# A minibinder against a phage ADP-ribosyltransferase

A protein surface that mixes nonpolar and charged groups poses a problem of balance. Covering hydrocarbon releases water, whereas covering a charge strips away solvation that a polar partner must replace. The site considered here, on an ADP-ribosyltransferase from an unclassified Caudoviricetes phage, is such a surface: methionines and branched side chains lie along its helices, with acidic and basic residues nearby.

Every structure and outcome below comes from computation, and none from a binding measurement.

Target sequence: MTKLIMREGDIFTSTADAIGHGVNTQGLMGAGIAAKFRDLWPGMYDEYRRTCEEGDFVPGAVMSYDLGEGRVIYNIASQGLPGANAAYDWLAIGVMIAVHDMRIRGLQTLALPRIGSGIGGLDEKRVEMLLGVIARMTPVDIELWTFKAE

Starting binder: EKDEKDEDDDDDDDQVDVAEALFKELFSQLDKFSKSSGSSSSSSQKKLVKKLRKKIRKALKHLEKNQ

Computed backbone of the complex, before any changes:
């Protein structure tokens, strides 16, 4: 029974209980899908920036942000520096922490973009395989969204 | 050195099974961490990430052999 669900389109239309994305630990959401997260939820971005500035948010860690009505944003530190600096181990740890937190909260579905493989520089197929393995080990369903402009 | 794909095809399921077992152990460690600390602060996660990193890299190495 697979828990990795492939989606195409605009991830922000997802009805998942949580939405996540890859972030750096420098307090910047300046490009790609991270910029859209920042623009949609400036309060989340302000808290993320403050958390990075305090020095405790390290690669592999996760910052959650409650949107209300039980919906959550997960900022998953897949990299330390911006640009093509994502790492598979940090991404894996971060996704595991996120879905573990979802289990504690009673949340069932996490929507992720092609995390780590765009600007972050990781191979799409390897990230997909990694997420598939993680999804089989947790009761949380993971939607993997590929952007498609139509 | 062999570059035959037959050996890789035969070993794919075994390497994925090993990786899955390691991820199960990692989730078990997450459960133990949640029970003992009761905290999800950034400083608590820093310690957790450091603790998990070696085993995660081992699991990833098994997945790399199947790619």
């Amino acid at each position: 029974m697979t828990k990795l669900i492939m989606r195409e389109g605009d991830i922000f239309t997802s009805t998942a209980d949580a939405i996540g994305h890859g972030v750096n630990t420098q307090g910047l959401m300046g490009a790609g899908i991270a910029a859209k997260f920042r623009d949609l939820w400036p309060g989340m971005y302000d808290e993320y920036r403050r958390t990075c500035e305090e020095g405790d948010f390290v690669p592999g860690a996760v910052m959650s942000y409650d949107l209300g009505e039980g919906r959550v944003i997960y900022n998953i530190a897949s990299q330390g520096l911006p640009g093509a600096n994502a790492a598979y181990d940090w991404l894996a740890i971060g996704v595991m922490i996120a879905v573990h937190d979802m289990r504690i909260r009673g949340l069932q579905t996490l929507a992720l973009p092609r995390i780590g493989s765009g600007i972050g520089g990781l191979d799409e197929k390897r990230v997909e395989m990694l997420l598939g393995v993680i999804a089989r080990m947790t009761p949380v369903d993971i939607e993997l969204w590929t952007f498609k402009a139509e | 050195e062999k570059d035959e794909k037959d050996e890789d095809d035969d070993d794919d399921d075994d390497q994925v099974d090993v990786a899955e077992a390691l991820f199960k152990e990692l989730f078990s460690q997450l459960d133990k961490f949640s029970k003992s600390s009761g905290s999800s602060s950034s400083s608590s996660q820093k310690k957790l990430v450091k603790k998990l990193r070696k085993k995660i890299r081992k699991a990833l190495k098994h997945l790399e052999k199947n790619q």

The 67-residue binder meets the target with two helices. Each round makes replacements in the template, the best design so far, and is judged against it.

## Round 1: Phe23Lys + Arg57Lys

Phe23Lys + Arg57Lys makes the modelled interaction much weaker. In the first helix, Phe23 lies against target Met96, Leu130, Val133 and Ile134. Lysine leaves this nonpolar patch and reaches only target Met137. In the second helix, Lys57 loses arginine's salt bridge to target Asp89. Either loss could matter, though a charged side chain seems a poor substitute for the ring.

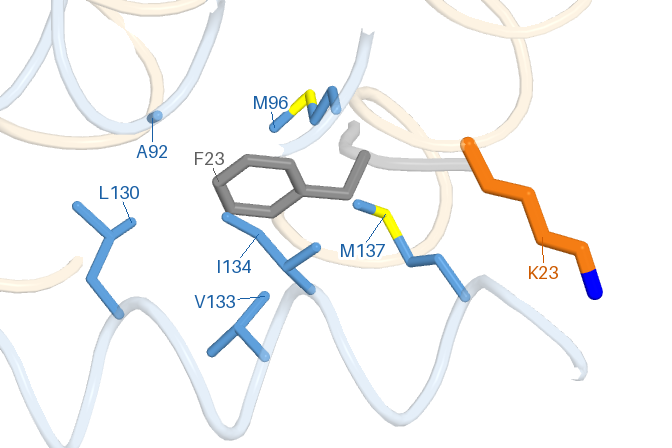
Phe23Lys beside target Met96, Leu130, Val133, Ile134 and Met137, with the old side chain gray, the new one orange and target residues blue. These views use one predicted model apiece and draw its polar contacts as dashes; some don't hold up in repeat predictions, and the text doesn't count them.

## Round 2: Ser42Asp + Leu63Ala

With Ser42Asp + Leu63Ala, the modelled interaction weakens sharply. Both positions belong to the second helix. Asp42 brings a negative charge close to target Asp56, where serine was neutral. Ala63 is too short to keep leucine's contacts with target Met129, Leu130 and Val133. Repulsion and lost burial are both plausible causes.

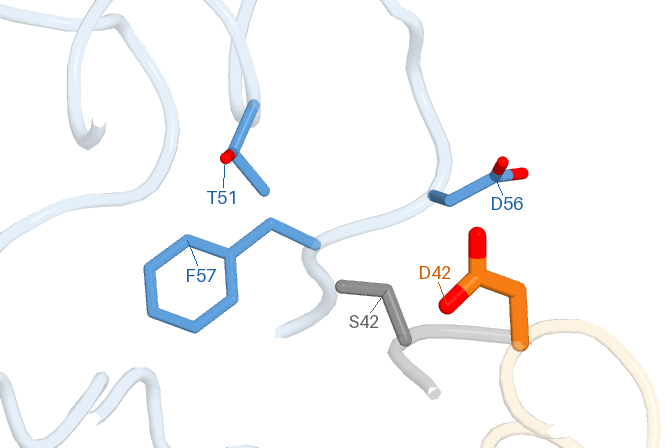
Ser42Asp near target Thr51, Asp56 and Phe57.

## Round 3: Leu22Ile + Phe23Met + Glu64Asp

Leu22Ile + Phe23Met + Glu64Asp leaves the modelled interaction about the same. Position 22 makes no lasting contact with either side chain. Met23 retains target Val133 and Ile134 but releases Met96 and Leu130, and the shorter Asp64 loses the salt bridge to target Arg126. That bridge appears dispensable, perhaps because water competes well for exposed charges. The starting design remains the template.

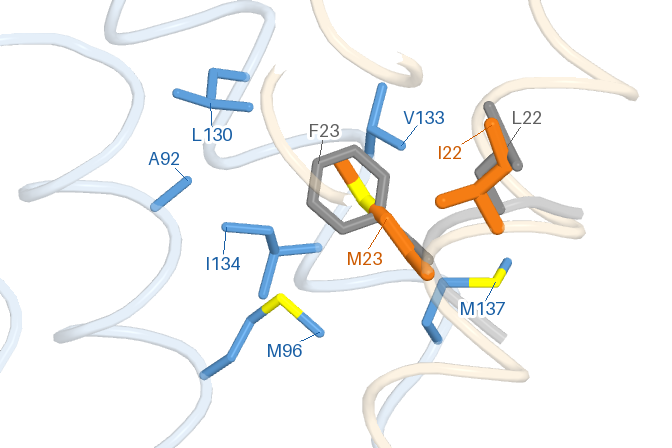
Phe23Met and Leu22Ile, with target Met96, Leu130, Val133 and Ile134.

## Round 4: Gln45Glu + Arg53Phe

After Gln45Glu + Arg53Phe, the modelled interaction is far weaker, and the binder cannot be placed reliably. In the template's second helix, Gln45 hydrogen-bonds to the backbone of target Val62, while Arg53 pairs with target Asp89 and touches Trp90 and Ile93. Glutamate cannot donate a hydrogen bond as an amide does, and a rigid ring may not fit where arginine did. Both explanations are conjecture.

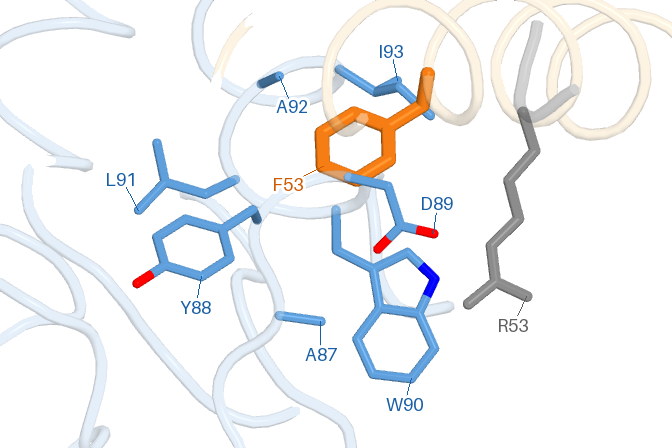
Arg53Phe, overlaid on the template's pose, near target Asp89, Trp90 and Ile93.

## Round 5: Leu30Arg + Leu48Ile + Val49Ser

Leu30Arg + Leu48Ile + Val49Ser greatly weakens the modelled interaction and leaves the pose uncertain. In the template, Leu30 of the first helix covers target Met96, Ile97 and His100. From the second helix, Leu48 meets target Ile97, and Val49 meets target Gly60 and Ile93. Putting a charge and a hydroxyl into this largely nonpolar area probably costs more than exchanging leucine for its isomer.

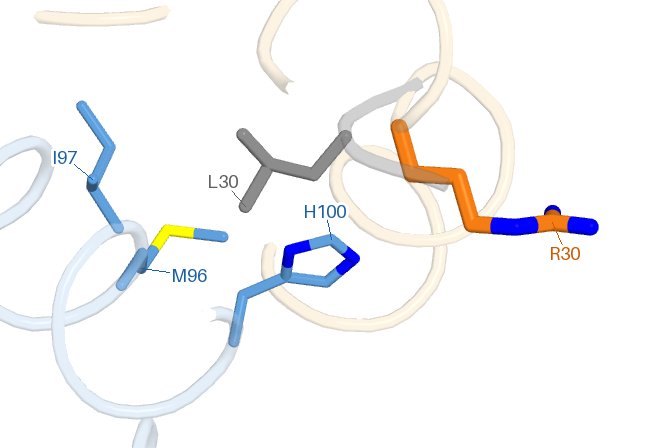
Leu30Arg, overlaid on the template's pose, beside target Met96, Ile97 and His100.

## Round 6: Phe27Tyr + Ile56Arg

For Phe27Tyr + Ile56Arg, the modelled interaction is much weaker, with no dependable pose. The template's Phe27, in the first helix, rests on target Met96, Val99 and Met137. Its Ile56, in the second, rests on target Asp89, Ala92 and Ile93. Tyrosine's hydroxyl and arginine's charge would each need room and polar partners, which these spots may not supply.

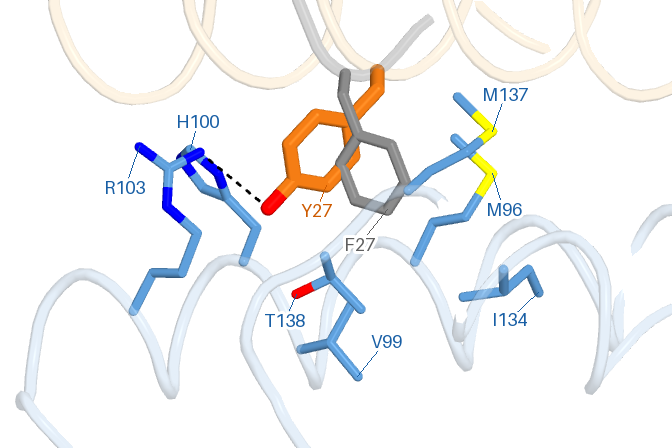
Phe27Tyr among target Met96, Val99, Ile134 and Met137.

## Round 7: Leu26Arg + Phe27Tyr + Ile56Gln

Leu26Arg + Phe27Tyr + Ile56Gln also gives a far weaker modelled interaction and an unresolved pose. Arginine replaces a leucine that touches target Met96, and position 56 is now neutral but still polar. Since this round and the previous one both combine Tyr27 with the loss of Ile56, neither change can be singled out.

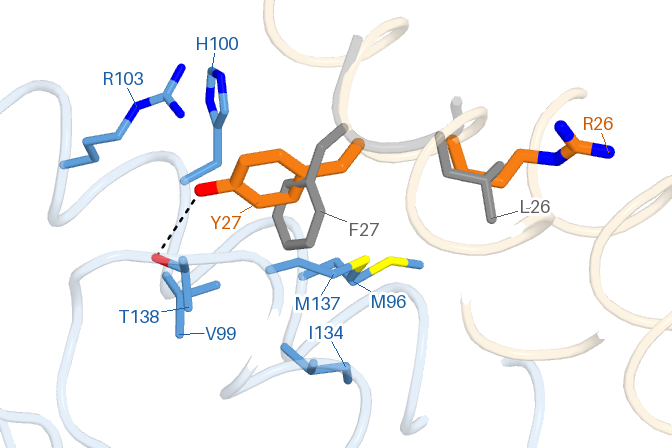
Phe27Tyr and Leu26Arg, with target Met96, Val99, His100 and Met137.

## Round 8: Phe23Val + Leu60Phe

The modelled interaction gets weaker with Phe23Val + Leu60Phe. Val23 keeps much of the nonpolar patch and adds target Met137, but loses Leu130. In the second helix, Leu60 had fitted against target Tyr88, Asp89 and Leu130, whereas phenylalanine only grazes Leu130. All these binder side chains are hydrophobic, which suggests that shape matters too.

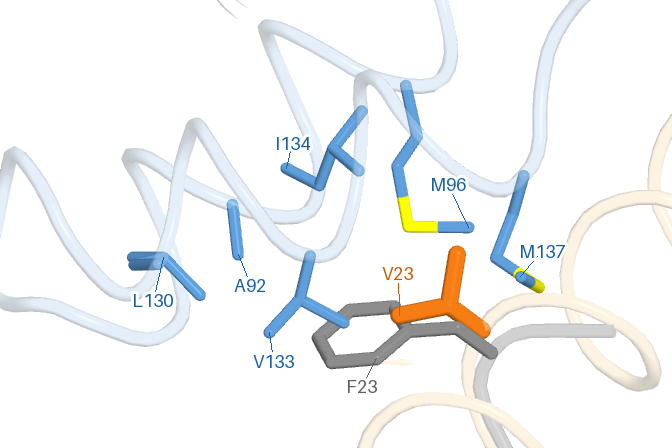
Phe23Val against target Met96, Leu130, Val133, Ile134 and Met137.

## Round 9: Glu20Arg + Ser34Thr

Glu20Arg + Ser34Thr, both in the first helix, barely changes the modelled interaction. Arg20 turns a salt bridge with target Arg136 into an encounter of like charges, while staying against target Met137. Thr34 gains a hydrogen bond to target His100. The effects may cancel, or both may be small. The template is unchanged.

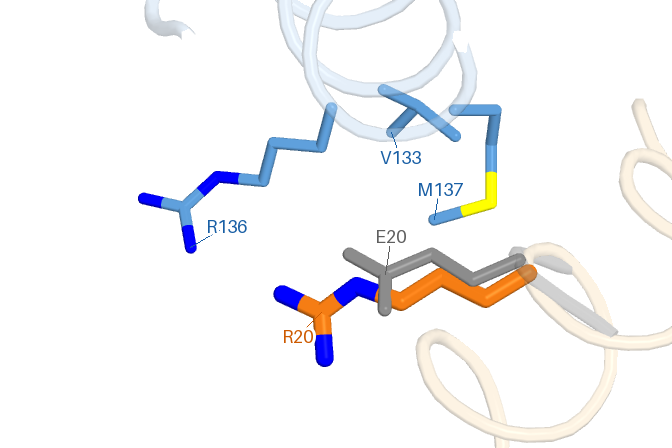
Glu20Arg near target Val133, Arg136 and Met137.

## Round 10: Ser42Leu + Arg53Ile

With Ser42Leu + Arg53Ile, the modelled interaction gets stronger. Leu42 keeps serine's contact with target Asp56 and extends to the neighbouring Phe57, giving that aromatic residue a nonpolar partner. Ile53 still touches target Asp89, but gives up the salt bridge and the contacts with target Trp90 and Ile93. Arginine is evidently not essential here. The new contact at 42 is a plausible source of the gain, although neither replacement is tested alone. Both enter the template.

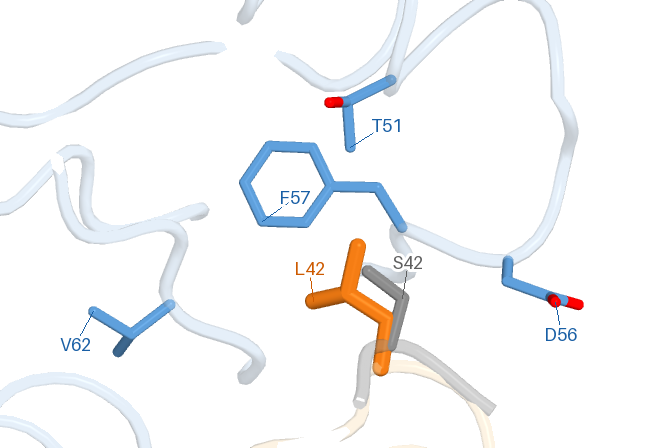
Ser42Leu beside target Thr51, Asp56, Phe57 and Val62.

## Round 11: Phe27Val + Asn66His + Gln67Tyr

Phe27Val + Asn66His + Gln67Tyr weakens the modelled interaction. Phe27 had spanned target Met96, Val99, Ile134 and Met137, and the smaller valine only brushes the methionines. In the binder's terminal loop, His66 and Tyr67 both meet target Met129, and Tyr67 hydrogen-bonds to the backbone of target Arg126. These peripheral gains apparently fail to repay the loss of the ring.

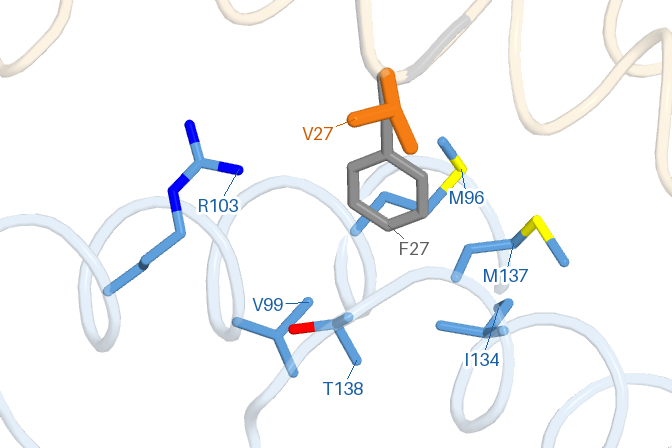
Phe27Val among target Met96, Val99, Ile134 and Met137.

## Round 12: Ser34Arg + Ser43Ala + Leu63Gln

Under Ser34Arg + Ser43Ala + Leu63Gln, the modelled interaction becomes much weaker. Arg34 gains a salt bridge to target Asp101 and contacts with target His100 and Ile104. Ala43, like serine, hardly reaches target Asp56. Gln63, however, loses leucine's hold on target Met129, Leu130 and Val133. Alanine lost the same contacts in round 2, so a sizeable nonpolar side chain at 63 is probably important.

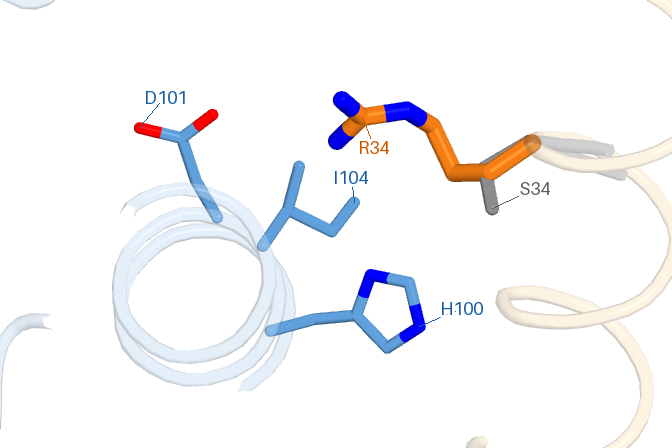
Ser34Arg near target His100, Asp101 and Ile104.

## Round 13: Ser43Lys + Val49Ile + Asn66Val

Ser43Lys + Val49Ile + Asn66Val strengthens the modelled interaction. Lys43 reaches target Asp56, and the binder's unchanged Lys46 now forms a salt bridge with that acid. Ile49, one carbon larger than valine, adds target Ala61 to its contacts with Gly60 and Ile93. Val66 settles against target Met129 and makes a main-chain hydrogen bond to target Arg126. Better charge matching and fuller packing may both contribute. All three replacements join the template.

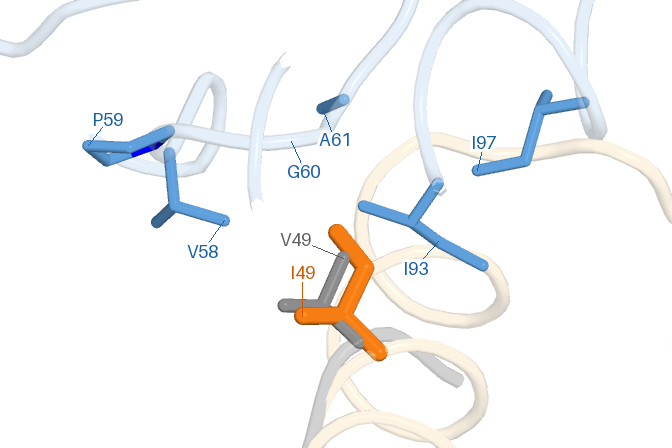
Val49Ile beside target Gly60, Ala61, Ile93 and Ile97.

## Round 14: Leu26Met + Leu30Ile

After Leu26Met + Leu30Ile, the modelled interaction is essentially unchanged. Both new side chains touch target Met96, and Ile30 also meets target His100, just as the leucines did. These positions seem to accept other nonpolar residues of similar size. The template keeps its leucines.

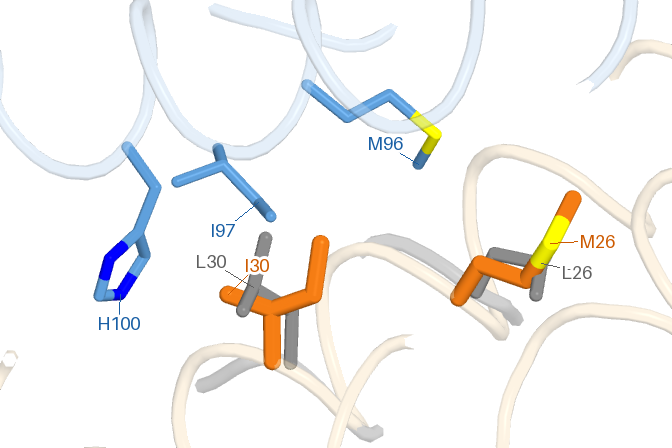
Leu30Ile and Leu26Met, with target Met96, Ile97 and His100.

## Round 15: Phe23Met + Ser40Arg

Phe23Met + Ser40Arg yields a weaker modelled interaction. Phe23 in this template covers target Ala92, Met96, Leu130, Val133 and Ile134, of which methionine retains only Val133. Arg40, in the loop between the helices, pairs with target Asp101 but also approaches target Arg105, and the bridge from binder Lys46 to target Asp56 disappears. Met23 was tolerated in round 3, so the cost may come from Arg40, from methionine's poorer coverage in this template, or from both.

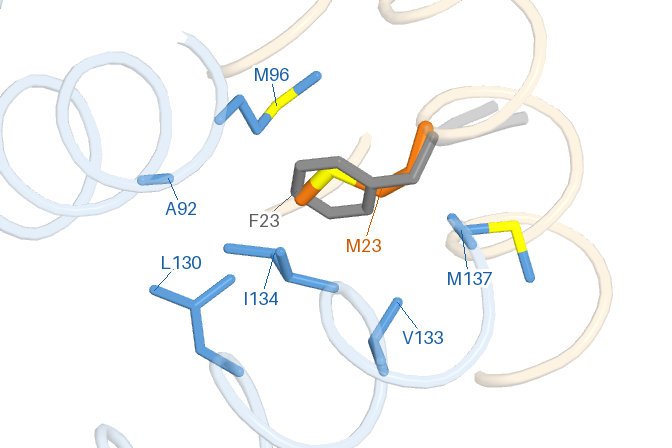
Phe23Met near target Ala92, Met96, Leu130, Val133 and Ile134.

## Round 16: Ala19Tyr + Lys24Glu + Glu64Arg

With Ala19Tyr + Lys24Glu + Glu64Arg, the modelled interaction gets far weaker. In the first helix, Tyr19 gains target Met129 and Leu130, while Glu24 largely loses lysine's contact with target Met137. Glu64 was only skimming target Arg126, and Arg64 finds no regular partner. The bulky tyrosine may shift the helix, but the contacts do not clearly explain so large a decline.

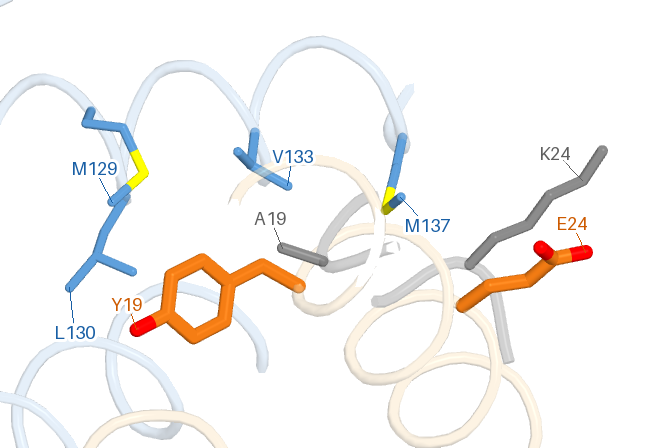
Ala19Tyr and Lys24Glu, with target Met129, Leu130, Val133 and Met137.

## The final design

The best design is the template from round 13, carrying Ser42Leu + Ser43Lys + Val49Ile + Arg53Ile + Asn66Val. Its modelled interaction is much stronger than that of the starting binder, and its interface is predicted with confidence.

Final binder: EKDEKDEDDDDDDDQVDVAEALFKELFSQLDKFSKSSGSSSLKSQKKLIKKLIKKIRKALKHLEKVQ

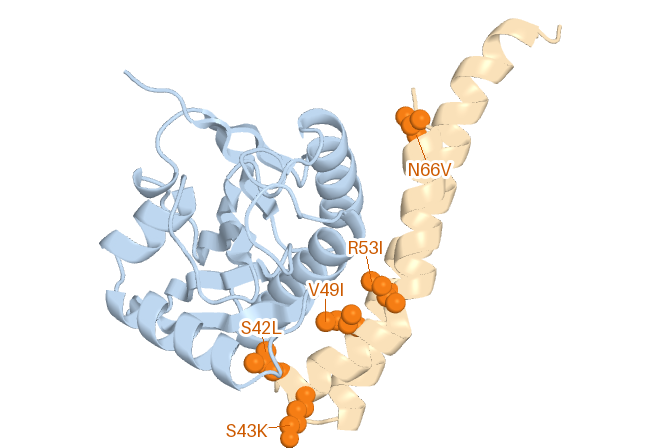
The whole final complex, with the target pale blue, the binder pale orange and side chains that differ from the start as orange spheres.

## What this target wants

The predictions favor a broad hydrophobic face, though the evidence for each position comes from combined replacements. Phenylalanines at binder positions 23 and 27 give the fullest coverage around target Met96, Ile134 and Met137. Leu60 and Leu63 continue that face over target Leu130. Positions 26 and 30 take medium-sized nonpolar side chains, while Ile49 and Ile56 cover target Ile93.

At the margins, the predictions favor Leu42 against target Phe57, lysines at 43 and 46 near target Asp56, and Val66 on target Met129. Ile53 accompanies an improvement, and Gln45 keeps its hydrogen bond to the target backbone. The salt bridges from binder positions 20, 53 and 64 appear expendable.

The changes to avoid, on these predictions, are charged or polar groups in the hydrophobic face, much smaller side chains at 23, 27 or 63, a ring at 60, and an acid beside target Asp56. New salt bridges and hydrogen bonds at the rim do not rescue the modelled interaction in designs that give up central nonpolar contacts.